Mutational analysis of an antibody Fv against an Lrp/AsnC ligand binding domain

The surface covered by the binder spanned two helical segments of the target, together with adjoining loops and strands, and mixed charged side chains with small nonpolar ones. The target was an Lrp/AsnC ligand binding domain-containing protein from Dactylosporangium darangshiense, and the binder was an antibody Fv. All structures and changes in binding described here were computed, and none was measured experimentally.

Target sequence: MTSSPATWAGDVQAVVLVRTVDPGAARLQRLLRRVPGVSAAWYLAGDADLLLLVSCQGLPELRRLITRLRIEGGATATTTHLVLRRLDAGADQAS

Starting Fv: VH: QVQLVQSGAEVKKPGASVKVSCKASGYDEDVSYYHWVRQAPGQRPEWMGWIDDKDGETKYSQKFQDRVNLTRDTSASTVFMELINLRFEDTAIYYCIRQDDDFPWGQGTLVTVSS VL: EIVLTQSPLSLPVTLGQPASISCRSSQDLTPMFSINSLNWFQQRPGQSPRRLIYKISNRDSGVPDRFSGSGSGTDFTLRISRVEAEDIGVYYCMQNKQSPWTFGQGTRLEIK

Modelled complex:
């Protein structure tokens, strides 16, 4: 008997930085309409062309999405950062 | 061009289970996510979850996670929704939906729970 | 989860006249960076829902141009420029920006 090494109680969240040579990221946009779990995408200025905000059930789904970004979505490079937790500044009113 | 054909209507008693099938014709290997939604009489549709038919991964609505099980048979291009411990309020039309550009819906499967 | 609130819930209309249906979201659905957003569905009596509008304002294939969607932020509108008899049914807004997907209460459009 082995216990599952499930260290996440909920969704795995990630920030995915993407580079592409496609004009307007056309293939990426088509792919993102066909998969769940991408809640936001931004065009960036700088080394990466886009930033994706991703929520997946676990690492296997995340790895599959990254592969599809490269194979189907026209990504030439991807950099993935797992979100450990969100900072909450506790938006208090001063004075 | 994908058409989704669901299994036929079912009548069940409280406490039983139901398994609804959804077969995709005109398969597109680039499209793998199937969603399930139900609509009780006079109510808004209600999302139950999705399955990725390529690897069997699932995500469930918190409301249904203890009672719904989504599975697939890749050789038959078919996904399944099983709902256990049926209650009267589970009487609804159950739809499968493929996440594609045109977002096709199956024809719906009426599940009636009565004693 | 994101709550969608439609108004009106019942909309009697005269043939040939315009109709408008509002949907308000509890969270911002603006698609300026988003891929998934607010959608509109039509459900004719006894039929499956049919998508009319996706990503706030894009008409689905085969949808007549008398249907249009607009809005931003939390406020969205479906407009029918001239109501025809086949437009009878219930209209739902729906968001697919995040799980769970959620639907509005529906607006029943009827010819008076």
């Amino acid at each position: 008997m082995t216990s599952s090494p499930a260290t996440w109680a909920g969704d795995v969240q990630a920030v995915v930085l993407v580079r592409t040579v496609d004009p307007g990221a056309a293939r990426l946009q088509r792919l993102l309409r066909r998969v769940p779990g991408v809640s936001a995408a931004w065009y960036l200025a700088g080394d990466a062309d886009l930033l994706l905000l991703v929520s997946c059930q676990g690492l296997p789904e995340l790895r599959r999405l990254i592969t599809r970004l490269r194979i189907e979505g026209g990504a030439t490079a991807t950099t993935t950062h797992l979100v450990l937790r969100r900072l909450d500044a506790g938006a208090d009113q001063a004075s | 061009q994908v058409q989704l054909v669901q299994s036929g209507a079912e009548v069940k008693k409280p406490g039983a289970s139901v398994k609804v099938s959804c077969k995709a014709s005109g398969y597109d290997e680039d499209v793998s996510y199937y969603h399930w939604v139900r609509q009780a009489p006079g109510q808004r549709p209600e999302w139950m979850g999705w399955i990725d038919d390529k690897d069997g991964e699932t995500k469930y609505s918190q409301k249904f996670q203890d009672r719904v099980n989504l599975t697939r048979d890749t050789s038959a291009s078919t996904v399944f929704m099983e709902l256990i411990n049926l209650r009267f309020e589970d009487t609804a039309i159950y739809y499968c939906i493929r996440q594609d550009d045109d977002f096709p819906w199956g024809q719906g499967t009426l599940v009636t729970v009565s004693s | 989860e994101i709550v969608l609130t439609q108004s009106p819930l019942s909309l009697p209309v005269t043939l040939g006249q315009p109709a408008s249906i509002s949907c308000r979201s509890s969270q911002d659905l603006t698609p300026m960076f988003s891929i998934n957003s607010l959608n509109w569905f039509q459900q004719r009596p006894g039929q499956s829902p049919r998508r009319l509008i996706y990503k706030i304002s894009n008409r689905d294939s085969g949808v007549p141009d008398r249907f249009s969607g607009s809005g931003s932020g939390t406020d969205f509108t479906l407009r029918i420029s001239r109501v025809e008899a086949e437009d009878i049914g219930v209209y739902y807004c729906m968001q697919n920006k995040q799980s769970p997907w959620t639907f509005g209460q529906g607006t029943r459009l009827e010819i008076k």

Heavy- and light-chain residues carry the prefixes H: and L:, and residues without a prefix belong to the target. Numbering is sequential along each chain and follows no antibody scheme. Each mutant was built on and compared with the current lead. At first this was the starting Fv, which could not be placed reliably on the target.

(1) H:Asp100Gln, in CDR-H3, was predicted to impair binding. The mutation replaced a negative charge with a slightly longer, neutral amide. Neither the parent nor the mutant had a reliable binding mode, so the loss could not be traced to a particular contact.

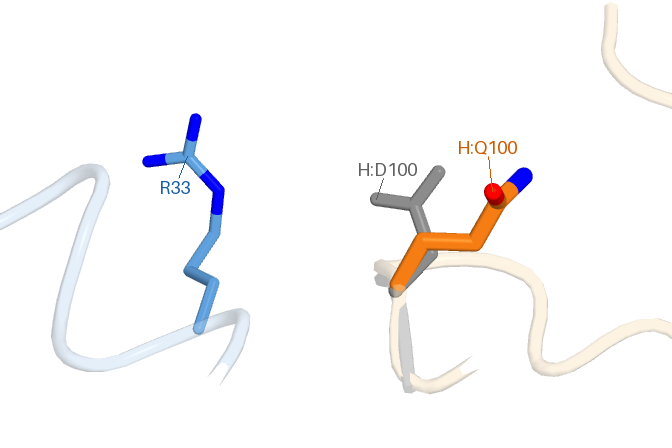
H:Asp100Gln is shown near Arg33, with the old binder laid onto the new pose and, as in all close-ups, the old side chain gray, the new one orange and target residues blue. In every panel, a dashed line is a polar contact in that particular model; a bond that most other predictions lack is treated as absent in the text.

(2) H:Tyr33Arg, in CDR-H1, ranked lower than the starting Fv. An aromatic ring gave way to a flexible cation, and placement remained uncertain. Added positive charge may have been poorly suited to a target rich in arginine, but no dependable contacts supported that reading.

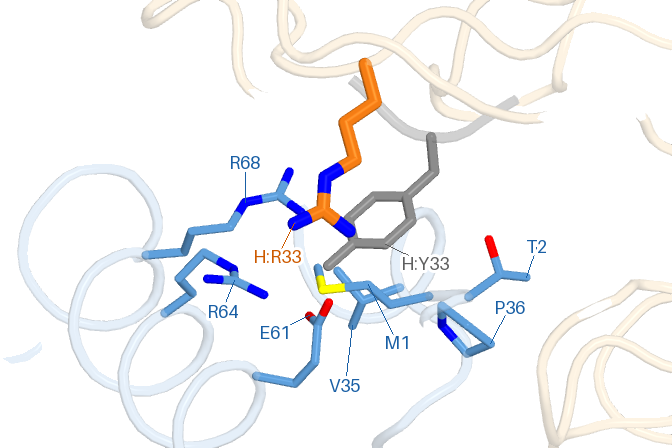
H:Tyr33Arg is shown with target residues including Val35, Pro36, Glu61, Arg64 and Arg68.

(3) H:Thr58Leu + H:Asp101Asn + L:Phe33Tyr + L:Ser34Asp was disfavored by the calculation. This mutant added nonpolar bulk to CDR-H2, removed an acid from CDR-H3, and introduced a phenolic hydroxyl and an acid into CDR-L1. The binding mode was still unresolved, and the individual effects could not be separated.

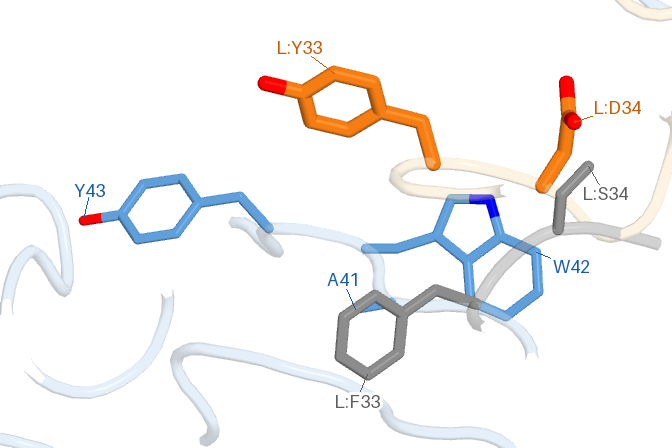
L:Phe33Tyr + L:Ser34Asp is shown beside Ala41, Trp42 and Tyr43, with the old binder laid onto the new pose.

(4) With H:Lys54Glu, a charge reversal in CDR-H2, predicted affinity was lower. No trustworthy interface emerged to explain why, although the result showed that making the Fv more acidic was not sufficient in itself. The starting Fv remained the current lead.

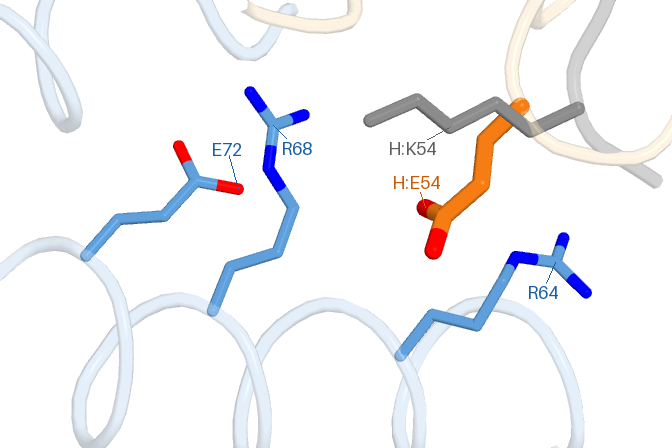
H:Lys54Glu is shown with Arg64, Arg68 and Glu72.

(5) L:Phe33Met, in CDR-L1, gave a predicted gain. Whereas the parent had no defined position on the target, the mutant adopted one in which L:Met33 rested against Gln29, Ala41, Tyr43 and Leu50. The unbranched, flexible methionine may have fitted this largely nonpolar patch more readily than a rigid ring. The mutant became the current lead.

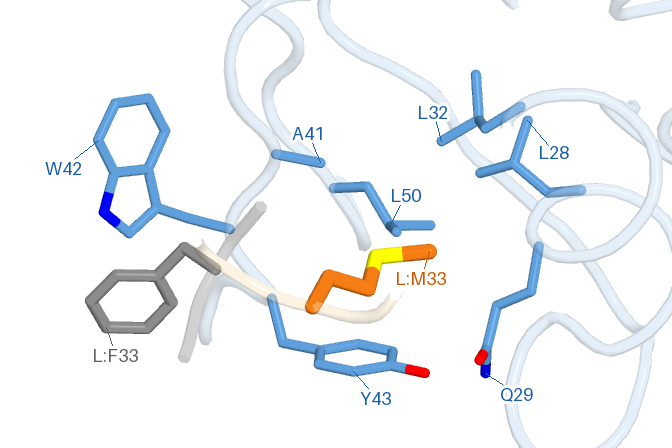
L:Phe33Met is shown among target residues including Gln29, Ala41, Tyr43 and Leu50.

(6) H:Glu57Tyr, in CDR-H2, was predicted to improve binding by a large margin. The glutamate had formed a salt bridge with Arg64 but also lay against the like-charged Glu61. Tyrosine kept contact with both helical residues and extended it to Pro60, presumably relieving the repulsion while providing a flat packing surface. Arg64 was not left unpaired, since H:Asp52 gained salt bridges to it and to Arg68. In the light chain, L:Ile35 shifted from Ser39 and Ala40 toward Arg33. The mutation was carried forward.

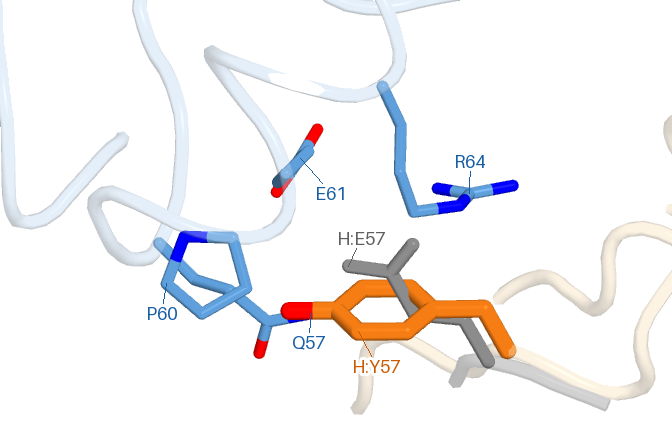
H:Glu57Tyr is shown with Gln57, Pro60, Glu61 and Arg64.

(7) H:Lys54Gly + H:Gln99Leu + H:Asp100Leu + L:Ser34Gly produced a large predicted loss. In the current lead, H:Lys54 paired with Glu72, despite lying near Arg68, and H:Asp100 paired with Arg34. H:Gln99 lay along Arg34, Val35 and Pro36 and hydrogen-bonded to the Val35 backbone, while L:Ser34 bonded to the Ser39 backbone. Glycine and leucine side chains can make none of these polar interactions, and the mutant could no longer be placed with confidence. Their combined removal was a likely cause, though no single mutation could be blamed.

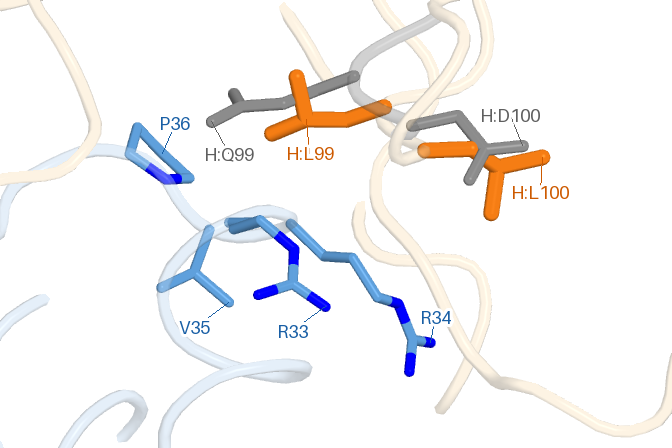
H:Gln99Leu + H:Asp100Leu is shown with Arg33, Arg34, Val35 and Pro36.

(8) H:Tyr57Trp ranked lower than the current lead. The indole still met Pro60 and Arg64, but it left Glu61 and reached Ser4 and Pro5 near the target's N terminus. The neighboring H:Thr58 lost its backbone hydrogen bond to Gln57, and L:Ile35 lost contact with Arg33. The larger ring apparently could not occupy the tyrosine site without disturbing its surroundings.

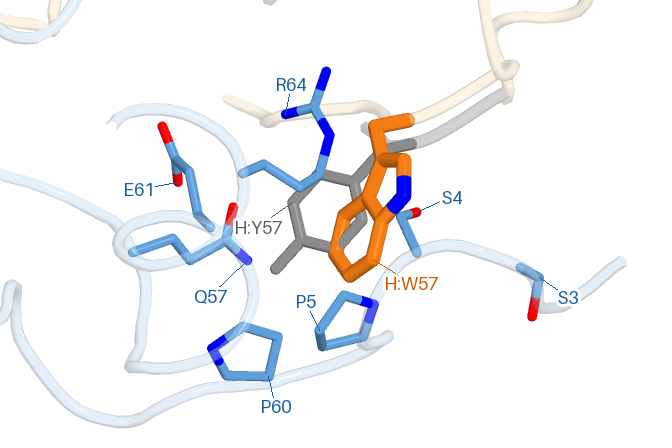
H:Tyr57Trp is shown with target residues including Ser4, Pro5, Pro60, Glu61 and Arg64.

(9) H:Asp30Asn + H:Tyr33Glu + H:Tyr57Lys + H:Asp101Glu was strongly disfavored by the calculation. H:Asp30 had paired with Arg30, and H:Asp101 with Arg33 and Arg34, while H:Tyr33 had covered Val35 and Pro36, and H:Tyr57 the helix at Pro60, Glu61 and Arg64. The mutant neutralized one acid, lengthened the other and replaced both rings with charged groups, leaving no reliable binding mode. Loss of aromatic packing plausibly contributed, but it was not tested apart from the other changes.

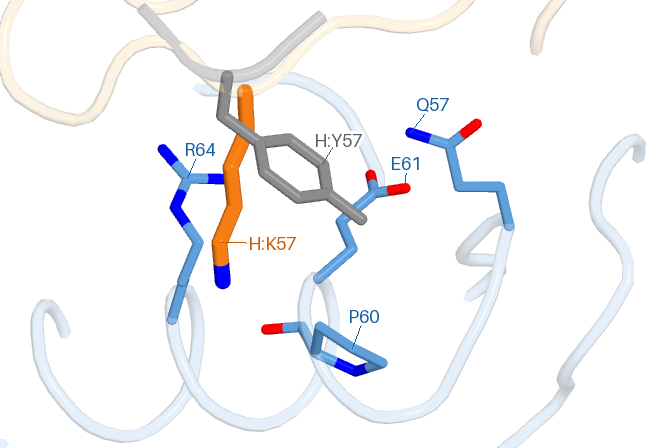
H:Tyr57Lys is shown with Gln57, Pro60, Glu61 and Arg64, with the mutant laid onto the earlier design's pose.

(10) Predicted affinity fell with H:Asp30Leu, in CDR-H1. Besides its salt bridge to Arg30, the aspartate had made a backbone hydrogen bond to Arg68, at the cost of sitting near the like-charged Glu72. Leucine gave up these interactions for packing against Arg30, Leu31, Arg34 and Glu72. In such charged surroundings, the added nonpolar contact seemed not to compensate for the lost polar bonds.

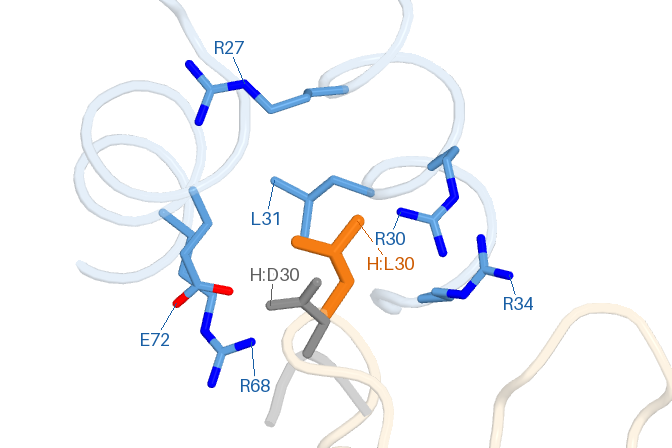
H:Asp30Leu is shown with target residues including Arg30, Leu31, Arg34, Arg68 and Glu72.

(11) H:Asp28Lys + H:Lys54Gln + H:Gln99Tyr + L:Lys97Thr was predicted to impair binding severely. The mutations put a cation where H:Asp28 had paired with Arg34 and removed the charge that H:Lys54 had offered Glu72. They also substituted a bulky ring for the glutamine bonded to the Val35 backbone and shortened the CDR-L3 side chain that lay against Ser39. The Fv lost its defined placement. Repulsion from Arg34 was one reasonable explanation, but any of the mutations could have contributed.

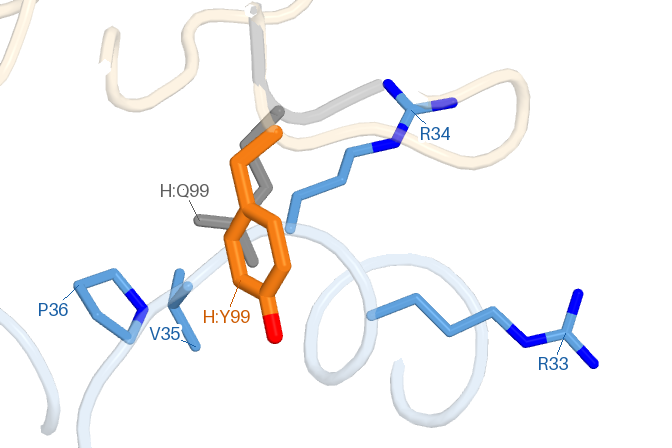
H:Gln99Tyr is shown with Arg33, Arg34, Val35 and Pro36.

(12) H:Tyr57Asn resulted in a predicted loss. The short amide only grazed Gln57 and Glu61, abandoning the tyrosine's packing on Pro60 and Arg64. Nearby, Arg68 lost its hydrogen bond with H:Ser32 and its salt bridge with H:Asp52. These losses were apparently not offset by the separation of H:Lys54 from Arg68, by new packing of H:Asp30 on Glu72, or by a hydrogen bond from L:Asn36 to the Val35 backbone. Taken with the other substitutions here, the result suggested that the site suited a neutral ring of tyrosine's size.

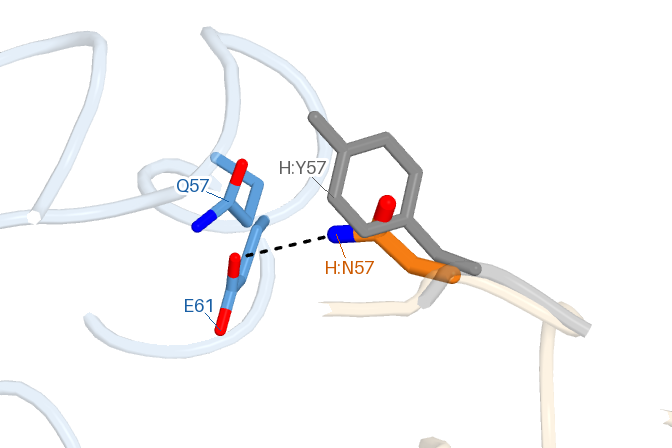
H:Tyr57Asn is shown with Gln57 and Glu61, with the old binder laid onto the new pose.

(13) The conservative H:Lys54Arg was disfavored by the calculation. Like lysine, arginine formed a salt bridge with Glu72 and lay close to Arg68, so the local contacts did not explain the outcome. Elsewhere, H:Tyr57 lost contact with Pro60, and L:Ile35 moved from Arg33 to Ala40 and Ala41, which hinted at a shift of the Fv on the surface.

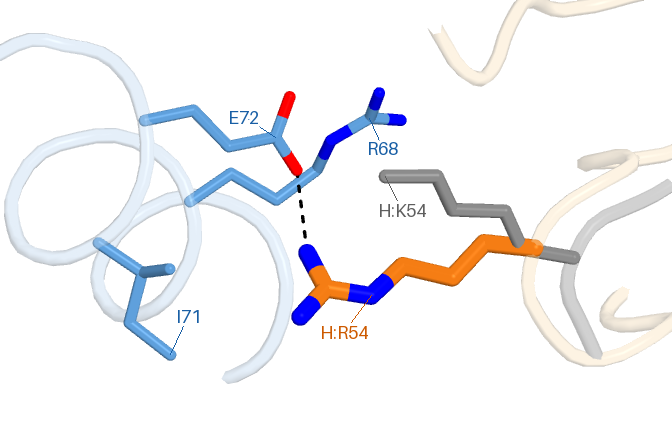
H:Lys54Arg is shown with Arg68, Ile71 and Glu72.

(14) L:Ile35Leu + L:Gln98Asn + L:Ser99Gly + L:Pro100Arg ranked higher than the current lead. In CDR-L1, L:Leu35 kept the isoleucine's contact with Leu32 but not that with Arg33. The three CDR-L3 positions had previously made no persistent contact with the target. L:Asn98 now brushed Asp11, Gly37 and Ser55, L:Gly99 lightly met Pro36 and Gly37, and L:Arg100 lay against Asp11 and formed a salt bridge with it. H:Lys59 also gained a salt bridge to Glu61. The new charge pairs offered a plausible explanation, although no mutation was tested alone. All four were retained in the new lead.

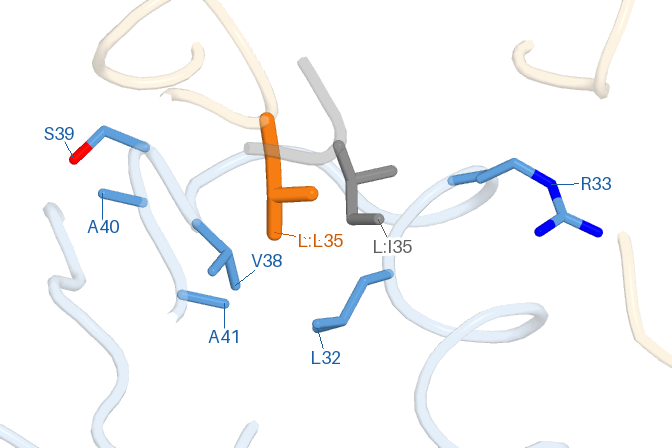
L:Ile35Leu is shown with target residues including Leu32, Arg33, Ser39 and Ala40.

(15) For L:Pro31Ile, in CDR-L1, predicted affinity was much lower. The proline had no lasting contact with the target, and isoleucine made only a glancing one with Ser39. However, L:Ser34 and L:Asn36 lost their hydrogen bonds to the backbones of Ser39 and Val38, respectively, and H:Tyr57 lost contact with Pro60. Because proline restricts backbone conformation, it had probably held the loop in a shape that allowed those bonds.

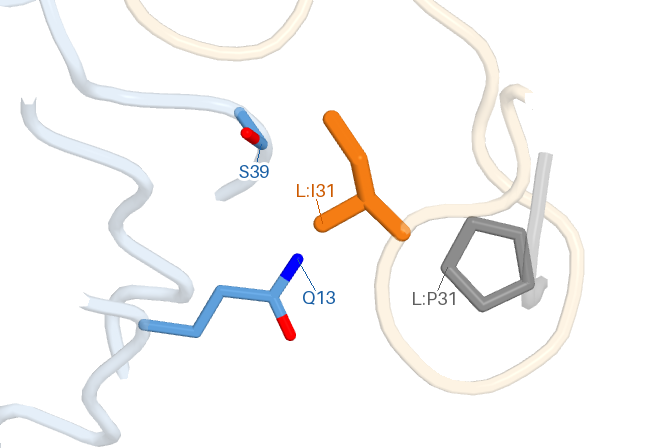
L:Pro31Ile is shown with Gln13 and Ser39, with the old binder laid onto the new pose.

The best design overall was mutant 14, which carried H:Glu57Tyr + L:Phe33Met + L:Ile35Leu + L:Gln98Asn + L:Ser99Gly + L:Pro100Arg. It ranked far higher than the starting Fv, and its interface was predicted with confidence.

Final Fv: VH: QVQLVQSGAEVKKPGASVKVSCKASGYDEDVSYYHWVRQAPGQRPEWMGWIDDKDGYTKYSQKFQDRVNLTRDTSASTVFMELINLRFEDTAIYYCIRQDDDFPWGQGTLVTVSS VL: EIVLTQSPLSLPVTLGQPASISCRSSQDLTPMMSLNSLNWFQQRPGQSPRRLIYKISNRDSGVPDRFSGSGSGTDFTLRISRVEAEDIGVYYCMQNKNGRWTFGQGTRLEIK

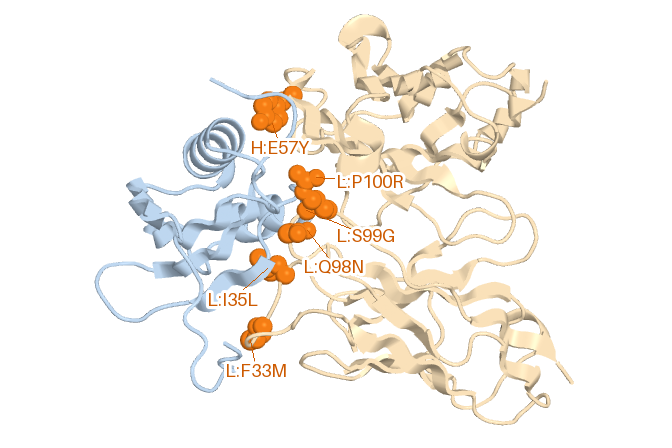
The whole final complex is shown with the target pale blue, the binder pale orange and the side chains that differ from the start as orange spheres.

Overall, the predictions favored a binder that matched the target's charges position by position. Acids at H:28, H:100 and H:101 met Arg34, with the last also reaching Arg33, while H:Asp52 paired with Arg64 and Arg68, and H:Asp55 with Arg64. Cations served the acidic sites: H:Lys54 at Glu72, H:Lys59 at Glu61 and Asp11, and L:Arg100 at Asp11. The clearest preference was for tyrosine at H:57, which covered Pro60, Glu61 and Arg64 and hydrogen-bonded to Gln57. Along the stretch from Val35 to Ser39, the final model combined packing by H:Tyr33 and H:Trp50 with hydrogen bonds from H:Gln99, L:Ser34 and L:Asn36 to the target backbone. Nonpolar contact came also from L:Met32 on Trp42 and L:Leu35 on Leu32. Methionine was preferred to phenylalanine at L:33, although its early contacts were not evident in the final model.

The calculations argued against an acid, a short amide or a larger ring at H:57, glutamate or arginine at H:54, arginine at H:33, leucine at H:30 and glutamine at H:100. They also disfavored removing several polar contacts at once, and they favored keeping L:Pro31, which appeared to support the interface without forming part of it.